# Minibinder mutations against a MADF domain-containing protein

The target was the MADF domain-containing protein from Cyphomyrmex costatus.

Target sequence: MTKTVKSGGKQIENEYNEKLIAAVQERPPLYDCRLPLKSRNNLKKEALWKEVANIVQGDDDCDRVRKRWTQLRDSYVKARRKKRQYIPSGSAAAAADELKNTKFSFTWFNQLQFLDDVLQQVP

Starting binder: SDDDDEEIDLAEILRLAKERLRGKISEEDLEDILDALEDFYWLNGGRPWTKSEANRLIDKFEREFKDDD

Predicted complex (target, then binder):
Amino acid sequence: MTKTVKSGGKQIENEYNEKLIAAVQERPPLYDCRLPLKSRNNLKKEALWKEVANIVQGDDDCDRVRKRWTQLRDSYVKARRKKRQYIPSGSAAAAADELKNTKFSFTWFNQLQFLDDVLQQVP
Amino acid sequence: SDDDDEEIDLAEILRLAKERLRGKISEEDLEDILDALEDFYWLNGGRPWTKSEANRLIDKFEREFKDDD
């Protein structure tokens, strides 16, 4: 028998985001702009988004999964840009205090690192 | 020139593509180009583009679809 694990709302949201990230990673036309435009057309992308909605939500409602993916991708790109622009040397005491107060640690940063290959083509 | 240096947001990029391409390519191909422009915008960190950058990418995508006819 499959064990049913009762979890709080936070655990359910984390599982949603983990499933979403994994499902998108397995479907490169949804994120890889290096692919030819014809392999990434709207008909093909819509079919892939329906698969993602089924995996994550158990339905065909693509709007919610697309919106959440956009939010996760945007947050990753912003976090990645800040880490590349930030110079952590020189002001150790101020930097340590600022890190404590502005904990800019994006929860899903490690799971989204597969996007780095696509982002490297942008100067 | 001032026009080429003007920063435009995603909404203006999409409007520019619609104005340039409607009637020149199919509506399905136009939608594909609009989606590709949005992908490039966000993968480039969501920074504003110049109008010159937008027009060059629109030109590139237009050539890709015209060569298939």

All structures and binding outcomes described here were computed rather than measured.

## The binder's helices 2 and 3 and the loop between them

The first mutant combined R47Y in the loop with F61P in helix 3. The starting binder had no reliable pose, so its residues had no assignable contacts. By the model, the mutant was less likely to bind. Its pose was also uncertain, and proline may have disrupted the helix.

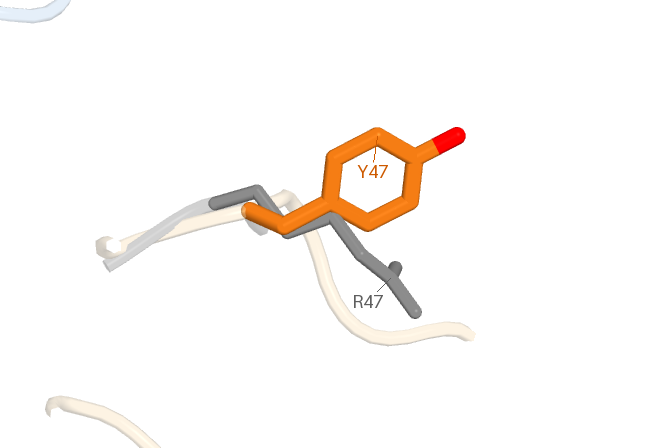
R47Y, with the old binder overlaid on the new pose, the old side chain gray and the new one orange; target residues, blue in close-ups, were too distant to draw. Throughout, dashed lines are the polar contacts of just the one model drawn; the description keeps to bonds found in a majority of the models.

D32F in helix 2 and D68K in helix 3 replaced two aspartates whose partners were unknown. The model rated this pair less likely to bind. No dependable pose emerged to explain why.

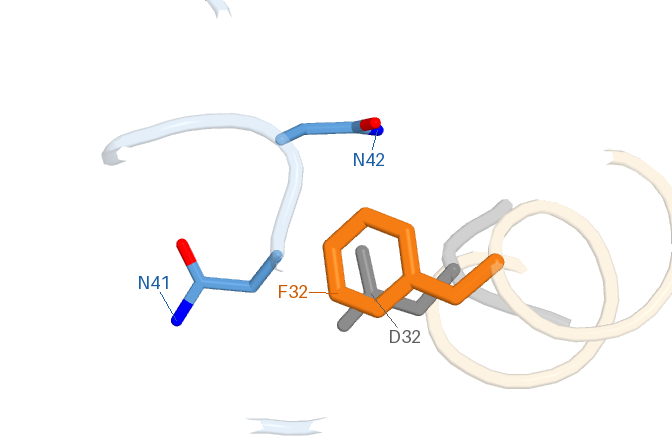
D32F with target Asn41 and Asn42.

D32Q and D39E exchanged two unplaced helix 2 aspartates for longer polar residues. The predicted likelihood of binding stayed about the same. The pose remained unresolved, and the starting binder stayed the incumbent.

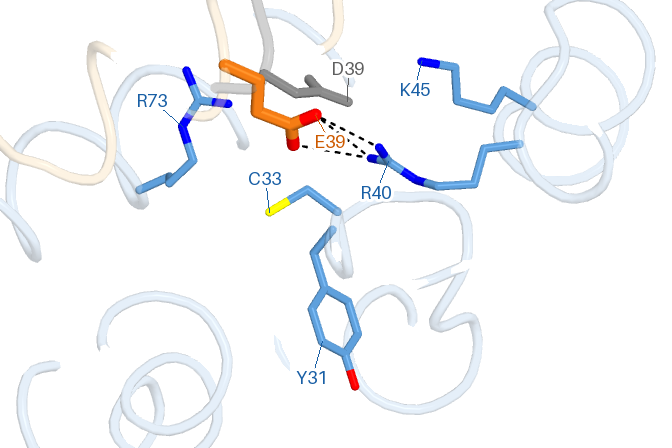
D39E with target Arg40, Lys45 and Arg73.

D39L and F61G removed a charge and an aromatic ring, neither with known contacts. Binding became less likely in the model. Contacts were again unreadable, although glycine may have loosened helix 3.

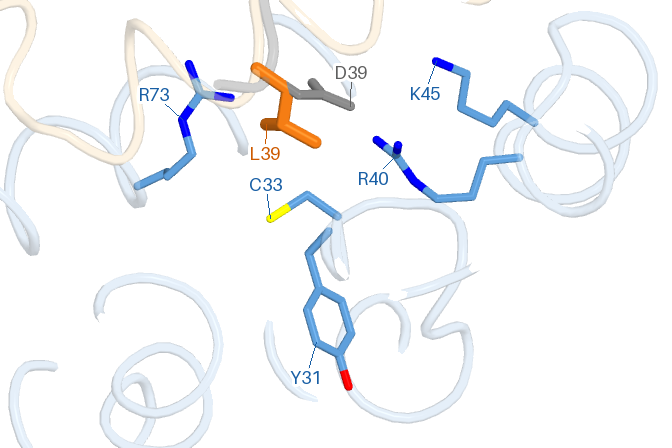
D39L with target Arg40, Lys45 and Arg73.

D35S and N44R changed two more helix 2 residues without established partners. This mutant was predicted to be about as likely to bind as the incumbent. It found no clear pose and was not kept.

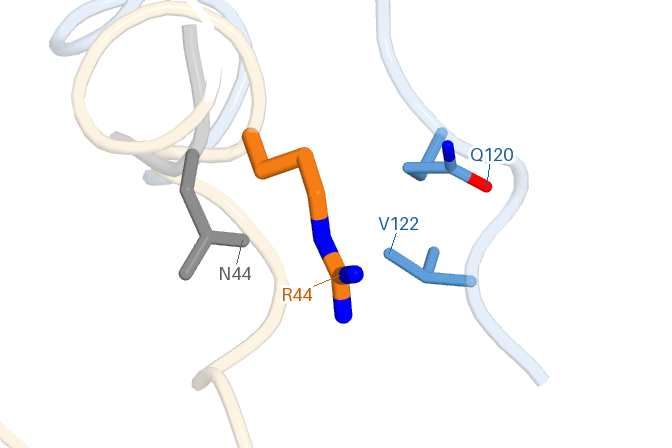
N44R with target Gln120 and Val122.

E31L, D32N and D39Y removed three acids, all without assigned contacts, from helix 2. The model judged the result less likely to bind. Placement stayed uncertain, but both uncharged replacements of binder Asp39 had now accompanied losses while glutamate had not, hinting that its charge mattered.

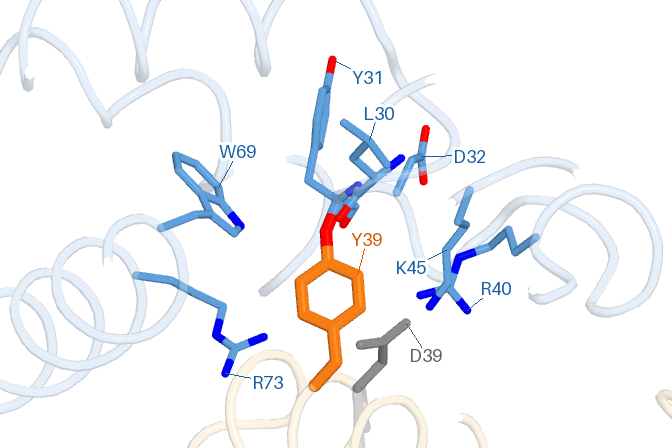
D39Y with target Tyr31, Arg40, Lys45 and Trp69.

## Contacts with target Leu37 and the C-terminal tail

N44H in helix 2 and F61Y in helix 3 altered residues whose partners were still undefined. The mutant was more likely to bind, by the model, and became the incumbent. Binder His44 lay against target Leu119 and Gln121 and hydrogen-bonded to their backbones, while binder Tyr61 rested on target Leu37. These rings may have anchored both helices, though neither mutation was tested alone.

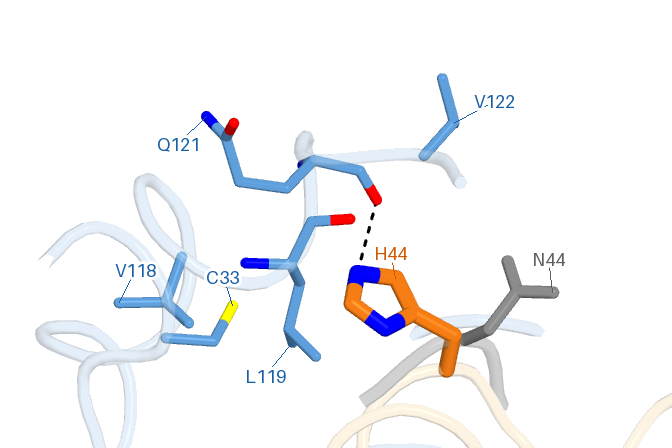
N44H with target Leu119, Gln121 and Val122.

F40L, L43F and E64L came next. Binder Phe40 had contacted target Cys33 and Gln121 through Pro123, and binder Leu43 had met target Arg73, Val118 and Leu119. Binder Glu64 had touched target Pro36 and Leu37, hydrogen-bonding to the latter's backbone. The model found this mutant far less likely to bind. The defined pose vanished, plausibly because several supports were disturbed together.

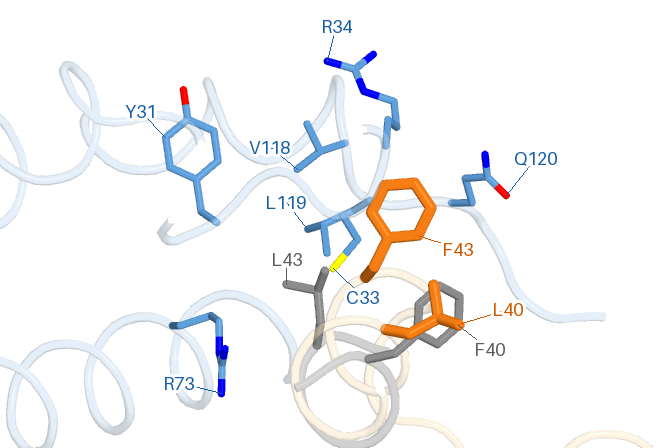
L43F and F40L with target Cys33, Arg73, Val118 and Leu119.

E53V and K60M put hydrophobic residues into helix 3, where Glu53 had leaned on target Pro123 and Lys60 had lacked a consistent partner. Binding was predicted to be less likely. The binder could no longer be placed reliably, leaving the cause unclear.

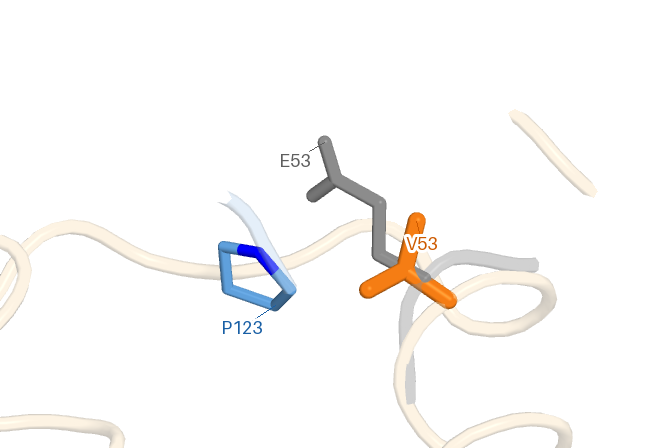
E53V with target Pro123.

W42Y, Y61E and F65V changed three aromatics. Binder Trp42 had grazed target Arg73, binder Tyr61 had contacted target Leu37, and binder Phe65 had met target Leu37 and Lys38. This combination came out less likely to bind in the model. Its pose was uncertain, perhaps because a charged residue at position 61 suited the target's leucine poorly.

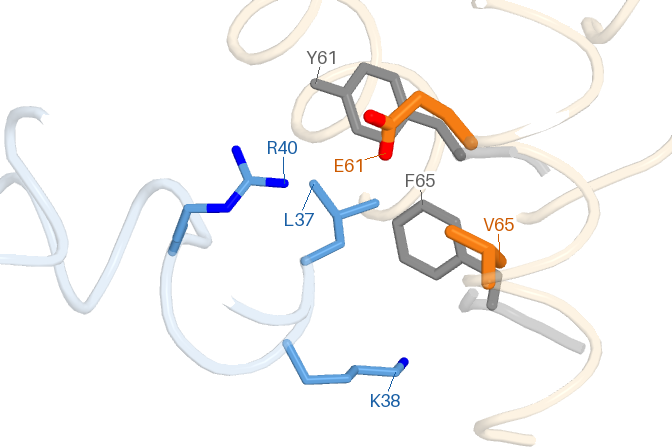
Y61E and F65V with target Leu37, Lys38 and Arg40.

Another mutant carried E19R, W42A and F65I. Binder Glu19 in helix 1 had no lasting contact, while the two aromatics had the contacts just described. The model rated it more likely to bind, making it the incumbent. Binder Arg19 remained unengaged, Ala42 brushed target Arg73, Asp74 and Val77, and binder Ile65 retained only target Leu37. Binder Leu43 lost target Val118, and binder Arg56 lost a hydrogen bond to the target Pro123 backbone. These contacts did not explain the gain, but both rings appeared dispensable.

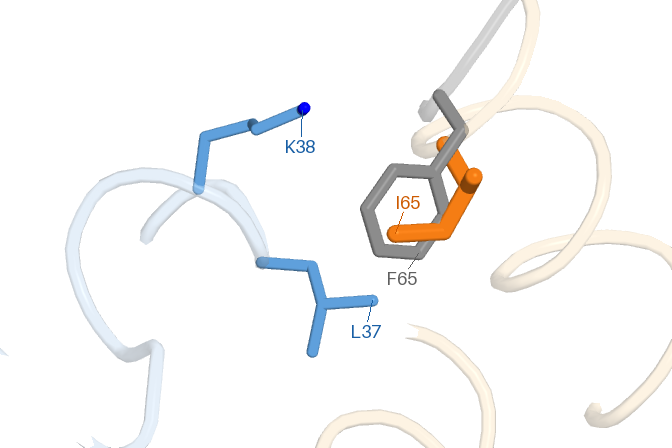
F65I with target Leu37 and Lys38.

## The target surface around Asn42, Leu37 and Arg73

D35S, F40V and G46R followed. Binder Asp35 had touched and hydrogen-bonded to target Asn42, binder Phe40 had covered target Cys33, Gln121 and Pro123, and binder Gly46 had skimmed target Arg81. Binding became more likely by the model, and all three were carried forward.

Binder Ser35 hydrogen-bonded to target Asn42 and Lys45, and binder Val40 sat against target Cys33 and Val122. In the binder's loop, Arg46 formed a salt bridge with target Asp74, despite the nearby positive charge of target Arg73. Binder His44 gained target Val122 and Pro123, while binder Trp49 lost the latter. The new polar contacts may have helped, but no mutation could be credited individually.

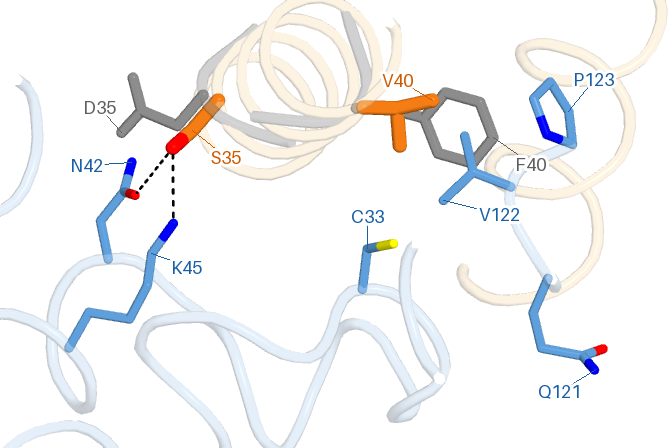
F40V and D35S with target Cys33, Asn42, Lys45 and Val122.

E31M and Y61R replaced a glutamate that just reached target Asn42 and the tyrosine resting on target Leu37. The mutant was far less likely to bind, according to the model. Binder Met31 made a backbone hydrogen bond to target Asn42, but binder Arg61 only grazed target Cys33, Leu35 and Leu37. As with glutamate earlier, a charge probably fitted this nonpolar patch poorly.

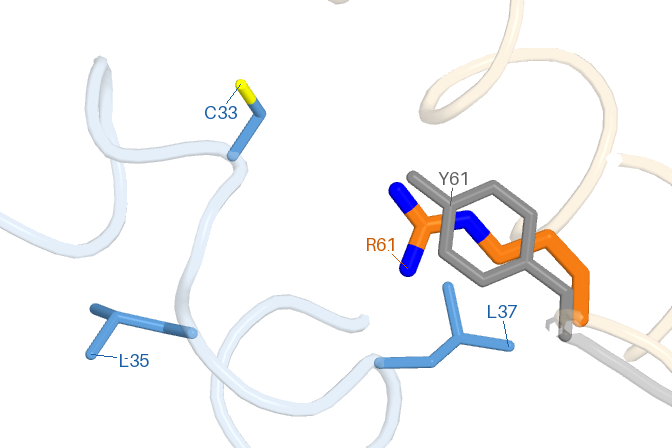
Y61R with target Cys33, Leu35 and Leu37.

L43M, R47L and E64F were tried together. Binder Leu43 had nestled against target Cys33, Arg73 and Leu119, binder Arg47 had sat near target Arg81, and binder Glu64 had hydrogen-bonded to the target Leu37 backbone. The model made binding far less likely.

Binder Met43 traded target Cys33 for Val118, binder Leu47 had no stable partner, and binder Phe64 met target Pro36 and Leu37 without the hydrogen bond. Binder Arg46 left target Arg73 and Asp74 for Arg81, losing its salt bridge, and binder His44 exchanged target Val122 for Leu119. The lost polar bonds may have outweighed the new packing.

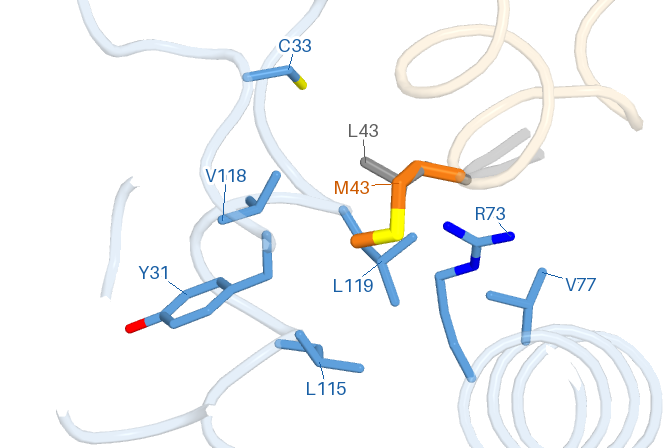
L43M with target Cys33, Arg73, Val118 and Leu119.

## The binder's loops and the interface rim

E7M and W49M changed two loop residues with no persistent target contacts. By the model, this mutant was more likely to bind, and it became the incumbent. Neither methionine engaged the target steadily, and binder His44 lost target Pro123, so the contacts left the improvement unexplained.

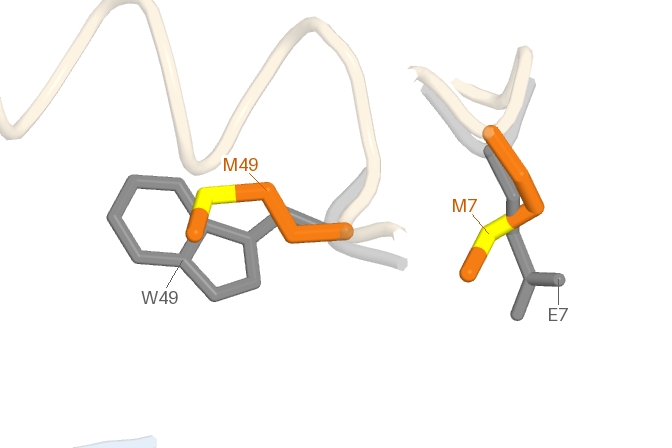
E7M and W49M, with no target residue near enough to draw.

E31G and E53Q removed two acids. Binder Glu31 had by then formed a backbone hydrogen bond to target Asn42, and binder Glu53 had lightly touched target Pro123. The model judged binding more likely, and both mutations were kept. Both contacts persisted, while binder His44 regained target Pro123 and binder Ser35 lost its bond to target Lys45. A backbone bond needs no side chain, which may explain why glycine was tolerated, though not the gain.

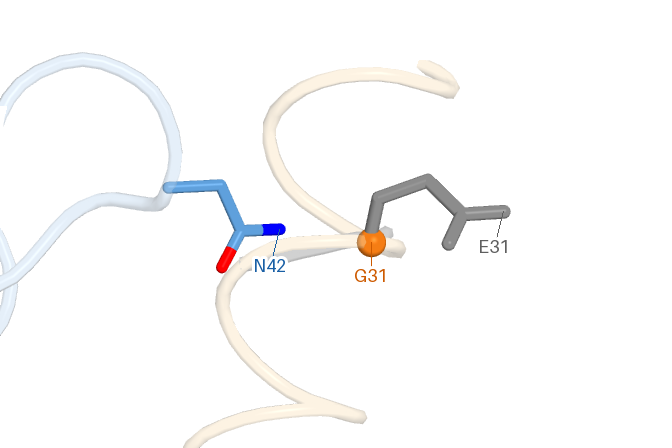
E31G with target Asn42.

## The whole interface

That mutant was the best overall, with a confidently modelled interface, and was predicted to be far more likely to bind than the starting binder. It carried E7M, E19R, E31G, D35S, F40V, W42A, N44H, G46R, W49M, E53Q, F61Y and F65I.

Final binder: SDDDDEMIDLAEILRLAKRRLRGKISEEDLGDILSALEDVYALHGRRPMTKSQANRLIDKYEREIKDDD

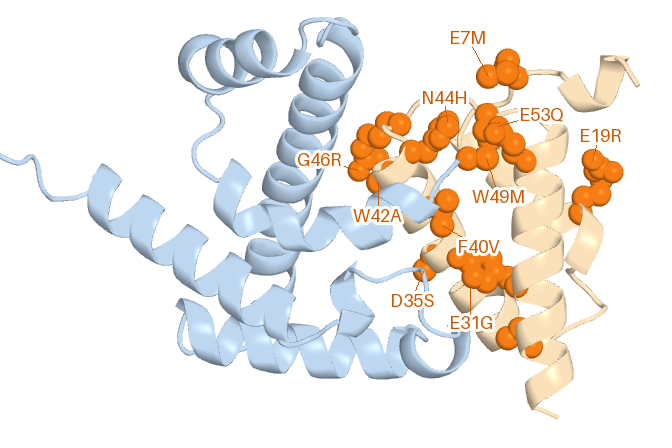
The final complex, with the target pale blue, the binder pale orange and side chains that differed from the start as orange spheres.

The predictions favored nonpolar cover for target Leu37, supplied by binder Ile33, Tyr61 and Ile65, with binder Glu64 bonding to that leucine's backbone. Along helix 2, they favored polar Asp32 and Ser35 facing target Asn42, and an acid at binder position 39 forming salt bridges with target Arg40 and Lys45. Further along, they favored the binder's aliphatic Val40 and Leu43 against target Cys33, binder His44 hydrogen-bonding to the target's tail, and a positive residue at binder position 46 beside target Asp74.

The model disfavored mutants with proline, glycine or a charge at binder position 61, or with hydrophobic residues at 39 or 47. Replacing binder Leu43 and Glu64 together accompanied large losses both times. Because every mutant combined mutations, these preferences remained inferences about individual positions.